Side-chain replacements in a nanobody against inosine/xanthosine triphosphatase

The target was inosine/xanthosine triphosphatase from Gammaproteobacteria: MHHVVSATTNPAKIQAILQAFDEIFGEGSCHIESVSVESGVPEQPFGSEETRAGARNRVANARIAQPHADFWVAIEAGIDDGSTFSWVVIESADRRGEARSATPAVA

The starting nanobody, numbered sequentially like the target, was: QVQLQESGGGLVAAGGSLRLSCAASGNIFRILNMGWYRQAPGKERELVASIATDGRTKYADSVKGRFTISRDNAKNTVYLAMASLKPEDTAVYYCAAILIIGYNPDTNIKKAKMYWGQGTQVTVSS

Predicted complex (target, then binder):
């Protein structure tokens, strides 16, 4: 059983995180909880760097708030000259992964 | 409700050392997870190190092996020992405390509260 902390509280984003972890580790192998934390950037980040900083901050803050987990994950949506996108940041004990993607479909 | 006061910053030559202190007010220090953040001019604030109530620590890659975070519950104080300082470490260093203050069972969301100090300047001259 893997313990996943989402620093993102939007239900669609939480579901996307759970689905991704289910594909990697198998259905039913993960427990997800959410922690509402500060991003340290505006609610609507502008540009790729500000959006990535927000996602990084959410993961860092969630990890401090809930240090006893296997993974910490954040998805921060941003706008770049009329286009929408997201940064995803994932941490485990000794590693961090980051990726930029198109904004996930909203349910 | 929690107040944090940093001290120990200053000017130091490259290769030198400093120890930052963060004193916390109030009687809840033992349940606070603590961290040090820094912000250089023109850059976003970043986590440098954190220490949980059980002593578990985490460090940014840029400071691993050079910085050590510790806490003293008797003194309600967290420390950042900085060694082998580089000009790139020049920043305002902020102490932060994080506490889970709520839980919404309908959404399964916990709420974290952050408390921030005023910051202390560290300047590393080349």

All structures and outcomes described here were predicted by computation, and none was checked by experiment.

The first variant combined R56E, I109G and M114L. Binder R56 had hydrogen-bonded to the target's H68 and the backbone of P67, while I109 touched target T9 and M114 lay against target E38 and N61. The variant underperformed the starting design in silico and had no reliable pose. Reversing a charge and removing a hydrophobic side chain could each have cost contacts.

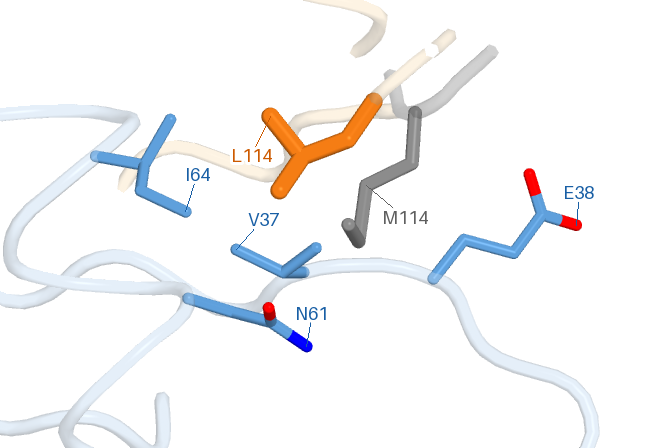
M114L near target V37, E38, N61 and I64, with the old side chain gray, the new one orange and target residues blue. These views use one predicted model apiece and draw its polar contacts as dashes; the discussion ignores those that don't recur across predictions.

Next came S50V and I100F, at binder positions that rested on target I64 and A65, respectively. This pair also underperformed. Its placement was uncertain, leaving no contacts to explain the loss.

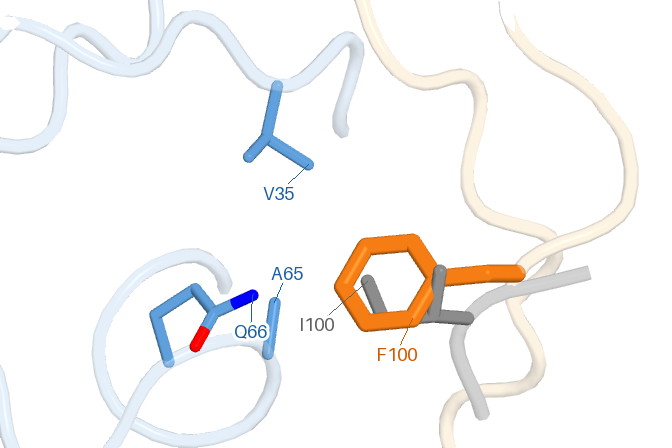
I100F beside target V35, A65 and Q66.

S50V was then paired with I98V, which shortened a CDR3 side chain lying across N61, I64 and A65 of a target helix. The variant performed on a par with the starting design, which was retained. V50 reached target I64 and P67, while V98 kept I64 and A65 but lost N61. Hydrogen bonds to the target backbone were gained and lost elsewhere, perhaps offsetting one another.

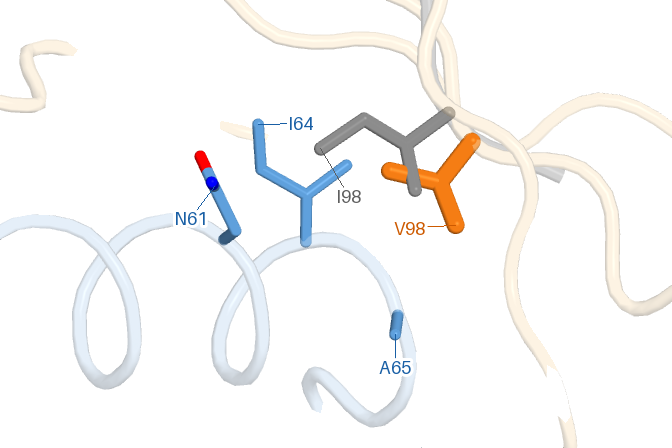
I98V with target N61, I64 and A65.

Another variant joined S50V, at the contact with target I64, to T53S, at a position with no stable contact. It underperformed in silico. Here V50 only grazed target P67, and binder K58 no longer lay against target R63. Valine at 50 thus appeared to offer no dependable hydrophobic gain.

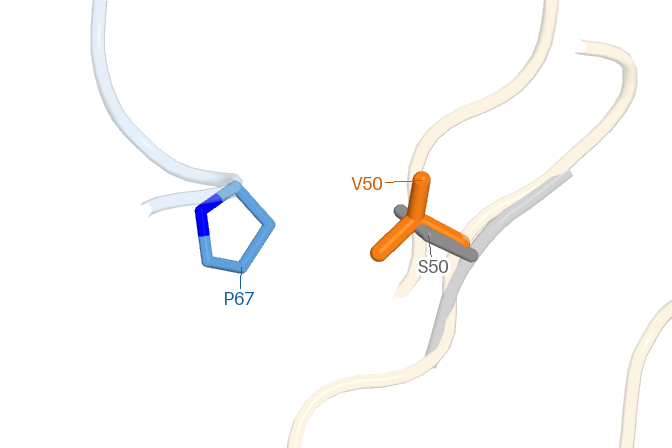
S50V near target P67, with the old binder superimposed on the new pose.

A52W, I98V and I109F altered the residues touching target P67, the helix around I64, and T9, respectively. The variant underperformed severely, with no dependable placement. Since I98V had been tolerated earlier, one or both of the bulky aromatics seemed the likelier cause.

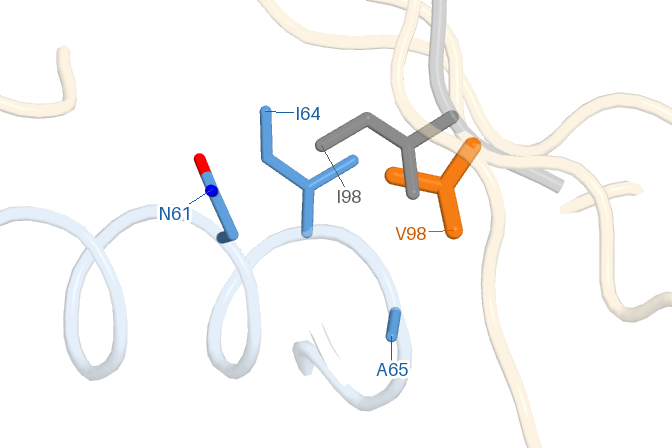
I98V against target N61, I64 and A65.

S50N and K110H followed. Binder S50 touched target I64; K110 formed a salt bridge with target E33, lay against V35 and paired its backbone with S34 and S36. Together they underperformed by a wide margin, and no pose could be trusted. Histidine, shorter and mostly neutral, may have substituted poorly for lysine beside this strand.

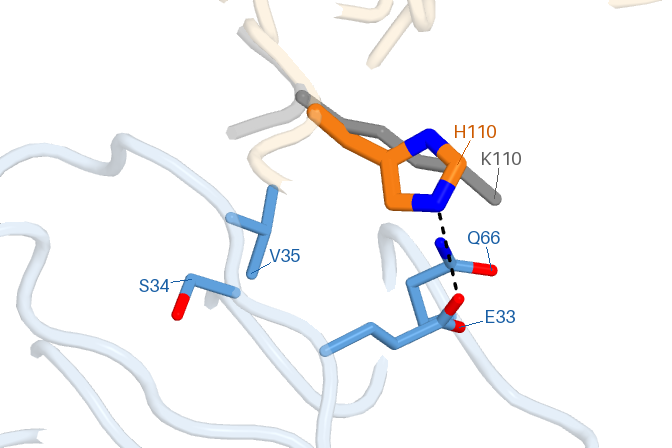
K110H beside target E33, S34, V35 and Q66.

The next replacements were D54R, R56N, K110E and A112P. Binder D54 and R56 had hydrogen-bonded to target H68, and K110 and A112 had paired with the target strand. The variant fell far short in silico and lacked a credible pose. Proline has no amide hydrogen for strand pairing, and glutamate at 110 would face the like charge of target E33; either could have disrupted docking.

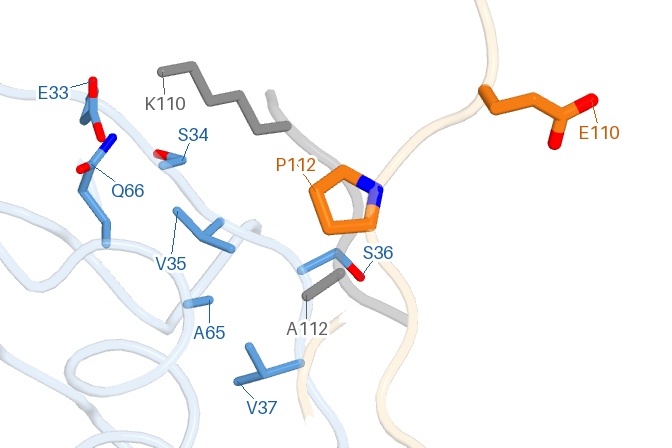
K110E and A112P, superimposed on the earlier design's pose, near target E33 to V37, A65 and Q66.

N33T, S50D and A112T changed a hydrogen-bond partner of the target's I64 backbone, a neighbor of that side chain, and the backbone partner of target S36. This combination underperformed heavily, with its position unresolved. An aspartate against hydrophobic I64 may have been costly, because burying a charge strips it of water.

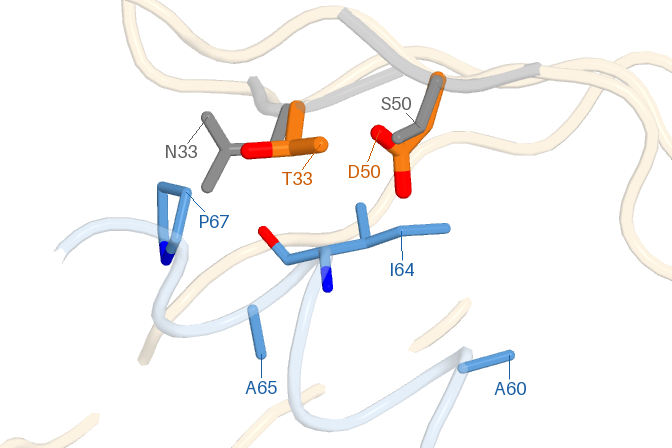
N33T and S50D, overlaid on the earlier design's pose, with target A60, I64, A65 and P67.

N33F, S50R, A52P and N108S were tried together. The first two positions contacted target I64, the third met P67, and the fourth brushed target residues 32 to 34. Again the variant greatly underperformed and could not be placed reliably. Phenylalanine could not supply the asparagine's hydrogen bond, and two large side chains may have crowded I64.

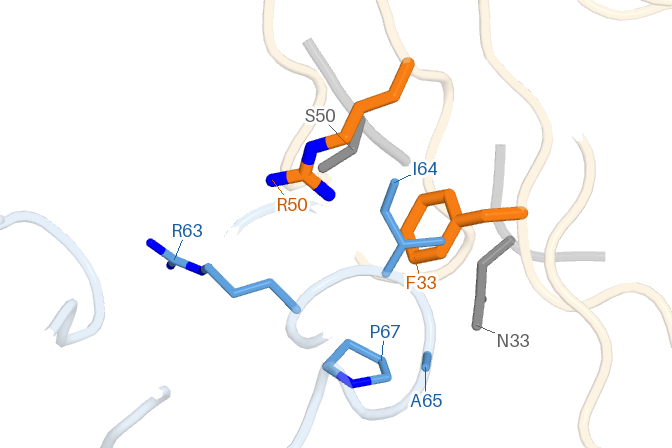
N33F and S50R near target R63, I64, A65 and P67.

I98V, I100F and M114A changed CDR3 residues that lay on the target helix, with I100 at A65 and M114 spanning E38 and N61. The variant outperformed the starting design by a wide margin and became the working design. The pose shifted: V98 covered target N61, I64 and A65, F100 reached V35, A65 and Q66, and A114 touched N61. Binder N33 and Y37 gained hydrogen bonds to the backbone of target A65 and A60, respectively, and binder E44 was no longer close to the like-charged target E50. Smaller residues at 98 and 114 may have let the helix settle better, although no replacement was isolated.

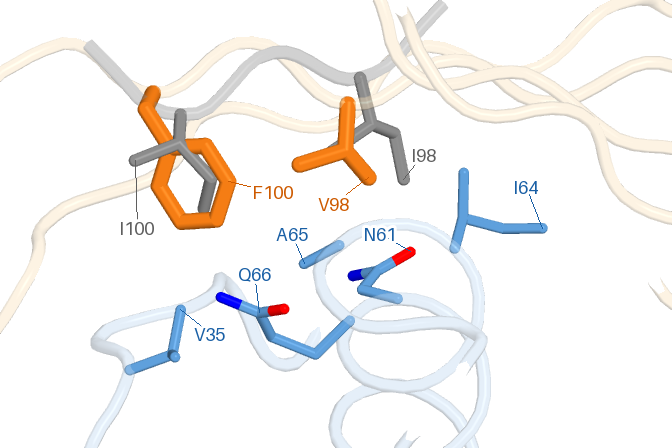
I98V and I100F with target V35, N61, I64, A65 and Q66.

On this background, A97L enlarged a residue that grazed target I64, and K110V replaced the lysine bridging to target E33. The pair sharply underperformed the working design and yielded no reliable pose. Crowding at 97 and loss of the lysine were both plausible causes.

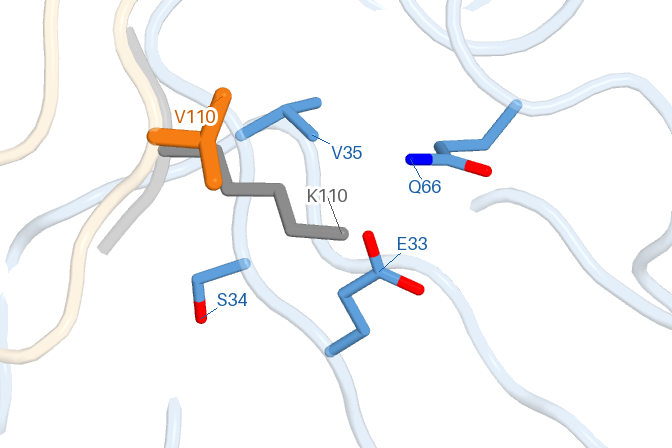
K110V near target E33, S34, V35 and Q66.

T57L, K58L, F100M and K111H came next. Binder T57 had skimmed target H68, K58 lay on P67 and H68, F100 covered V35, A65 and Q66, and K111 brushed S36. Performance was essentially unchanged, and the working design stayed. The leucines preserved the old contacts, H111 met target S36 more fully, and M100 only grazed V35 and A65. Extensive packing at 100 therefore seemed dispensable, unless the gain at 111 compensated.

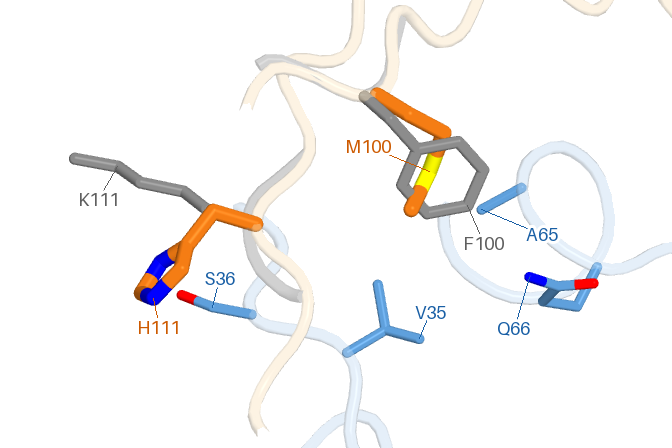
F100M and K111H with target V35, S36, A65 and Q66.

I31K changed a residue without stable target contacts, and A52S one that lightly touched target P67. The variant outperformed the working design, and both replacements were carried forward. K31 remained uninvolved, S52 brushed target P67 and H68, and binder K58 gained a hydrogen bond to the P67 backbone. A slight adjustment of CDR2 may have helped, but the contacts explained little.

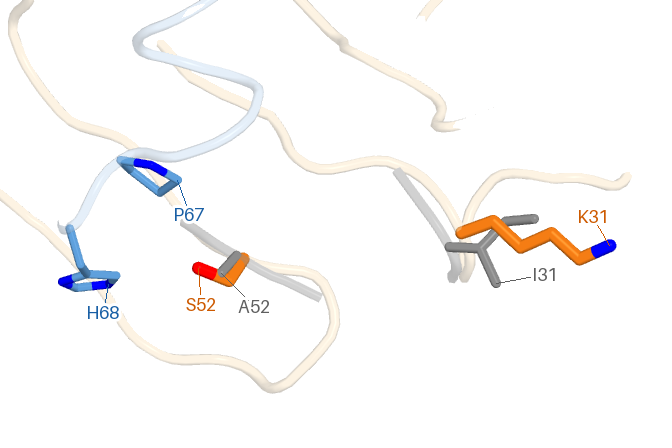
A52S and I31K, shown with target P67 and H68.

S52T, R56K, V98I and A114V were then combined. The first two positions bordered the target's P67–H68 loop, V98 lay on target I64 and A65, and A114 on N61. In silico, the variant underperformed markedly. T52 rested on target P67, I98 added N61 and V114 added V37, but binder K58 lost its hydrogen bond and W116 left target A60. The added bulk may have disturbed the fit around the helix.

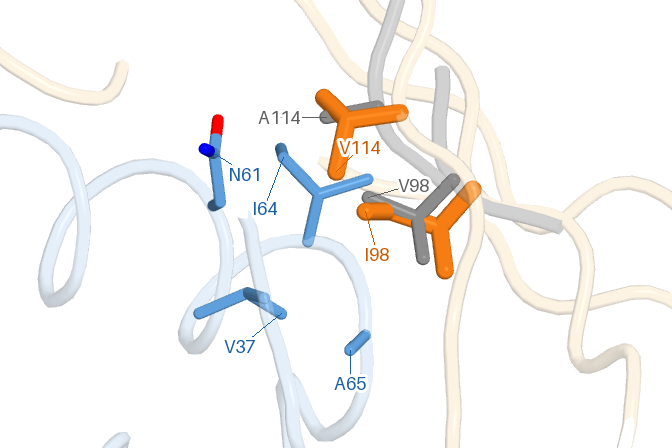
V98I and A114V beside target V37, N61, I64 and A65.

R56K, A112I and A114F altered the contacts with target H68, the S36 backbone and N61, respectively. The result was a large underperformance. K56 kept H68, but I112 met target A65 without pairing to S36, and F114 spread over N61, I64 and A65. Binder N33 and Y37 lost their hydrogen bonds to the helix backbone, suggesting that the new bulk had displaced it.

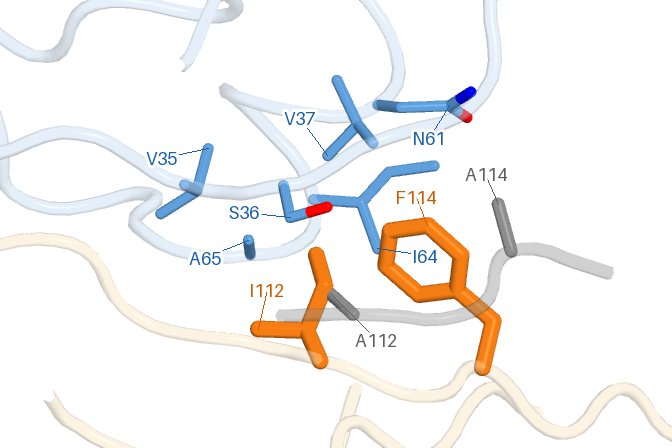
A114F and A112I with target V35, S36, V37, N61, I64 and A65.

R56M, V98L, I109S and K113H replaced residues that met target H68, the helix, T9 and, through a salt bridge, E38. This variant underperformed the working design. M56 kept target H68, L98 added N61, S109 added S34, and H113 hydrogen-bonded to E38. Losing the charge pair or enlarging residue 98 may have outweighed these contacts.

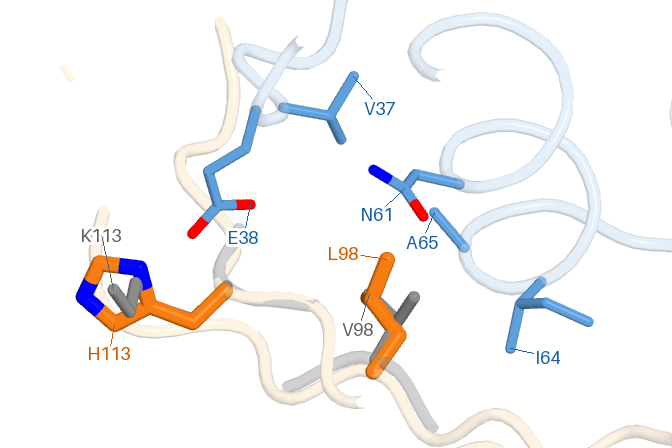
V98L and K113H near target V37, E38, N61, I64 and A65.

In G35L, R56H, A96F and K110M, binder G35 and A96 had grazed target I64, R56 lay on H68, and K110 bridged to E33 while pairing with the strand. The combination underperformed badly, without a trustworthy pose. There was probably too little room for leucine and phenylalanine together around I64.

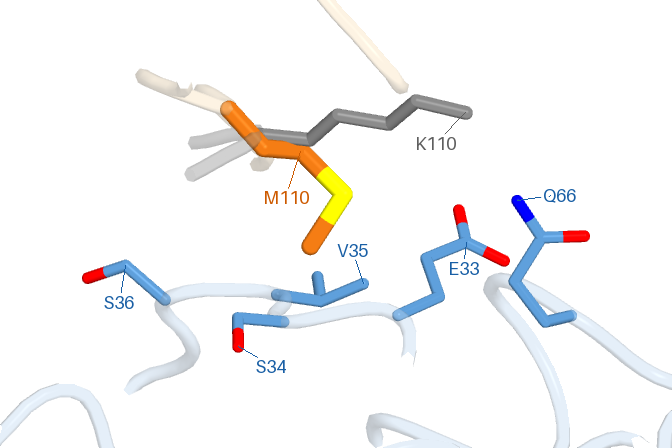
K110M, superimposed on the earlier design's pose, beside target E33, S34, V35, S36 and Q66.

Another variant carried G35A, F100T, A112F and A114S. Binder G35 had grazed target I64, F100 covered V35, A65 and Q66, A112 paired with the S36 backbone, and A114 touched N61. It outperformed the working design in silico and took its place. Binder A35 now rested on target I64, and S114 hydrogen-bonded to E38 and N61. T100 made no stable contact, but F112 covered target V35, V37 and A65 while keeping the backbone pairing. The aromatic ring had in effect moved to a position that apparently served both strand and helix. The gain came even though K110 lost its salt bridge to target E33.

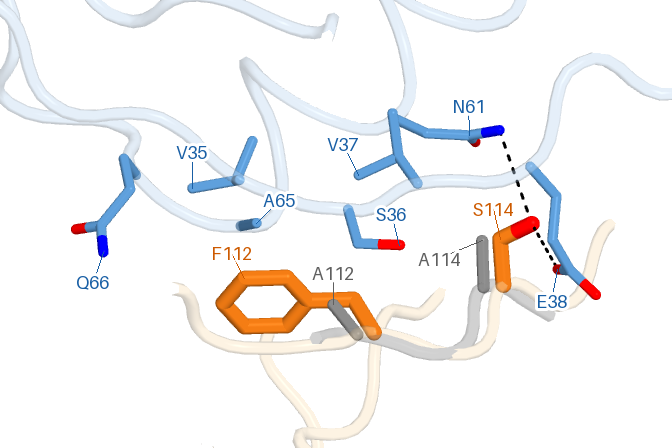
A112F and A114S with target V35 to E38, N61, A65 and Q66.

V98I, K110Y, F112A and S114N changed the valine on the helix, a backbone partner of target S36, the ring between strand and helix, and the serine bonded to target E38 and N61. The variant greatly underperformed. I98 kept the helix contacts, and Y110 lay on target E33 and V35 and paired with S34 and S36. However, A112 retained only its backbone bond, and N114 no longer hydrogen-bonded to N61. Losing the ring's packing and the serine's compact fit probably contributed.

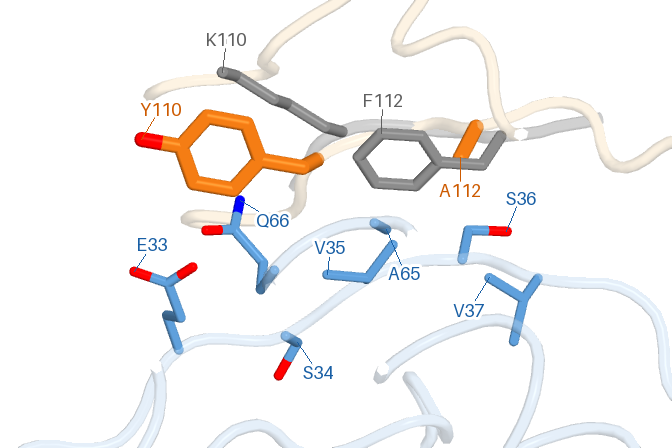
F112A and K110Y near target E33 to V37, A65 and Q66.

The best design overall carried I31K, G35A, A52S, I98V, I100T, A112F and M114S. It far outperformed the starting nanobody in silico and had a confidently modelled interface. Its sequence was: QVQLQESGGGLVAAGGSLRLSCAASGNIFRKLNMAWYRQAPGKERELVASISTDGRTKYADSVKGRFTISRDNAKNTVYLAMASLKPEDTAVYYCAAVLTIGYNPDTNIKKFKSYWGQGTQVTVSS

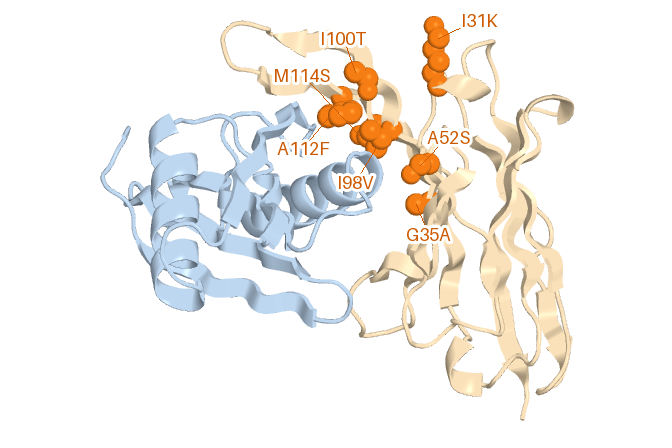
The final complex, with the target pale blue, the binder pale orange and side chains that differ from the start as orange spheres.

The predictions favored a close fit around the target's I64 helix, using alanine at binder position 35, valine at 98, N33 for backbone hydrogen bonds, and framework Y37 and W116 against target A60 and I64. Along the target strand, they favored backbone pairing through binder 110 and 112, with an aromatic ring at 112 reaching target V35, V37 and A65. They also favored a small residue at 114, such as a serine bonding to target E38 and N61, and a lysine at 113 opposite E38.

Binder R56, beside target H68, and K110 appeared worth keeping, as every variant that replaced either underperformed. The predictions disfavored large or charged replacements around target I64, anything larger than serine at 114, and proline in the paired strand. Because replacements always came in groups, these preferences remain inferences about individual positions.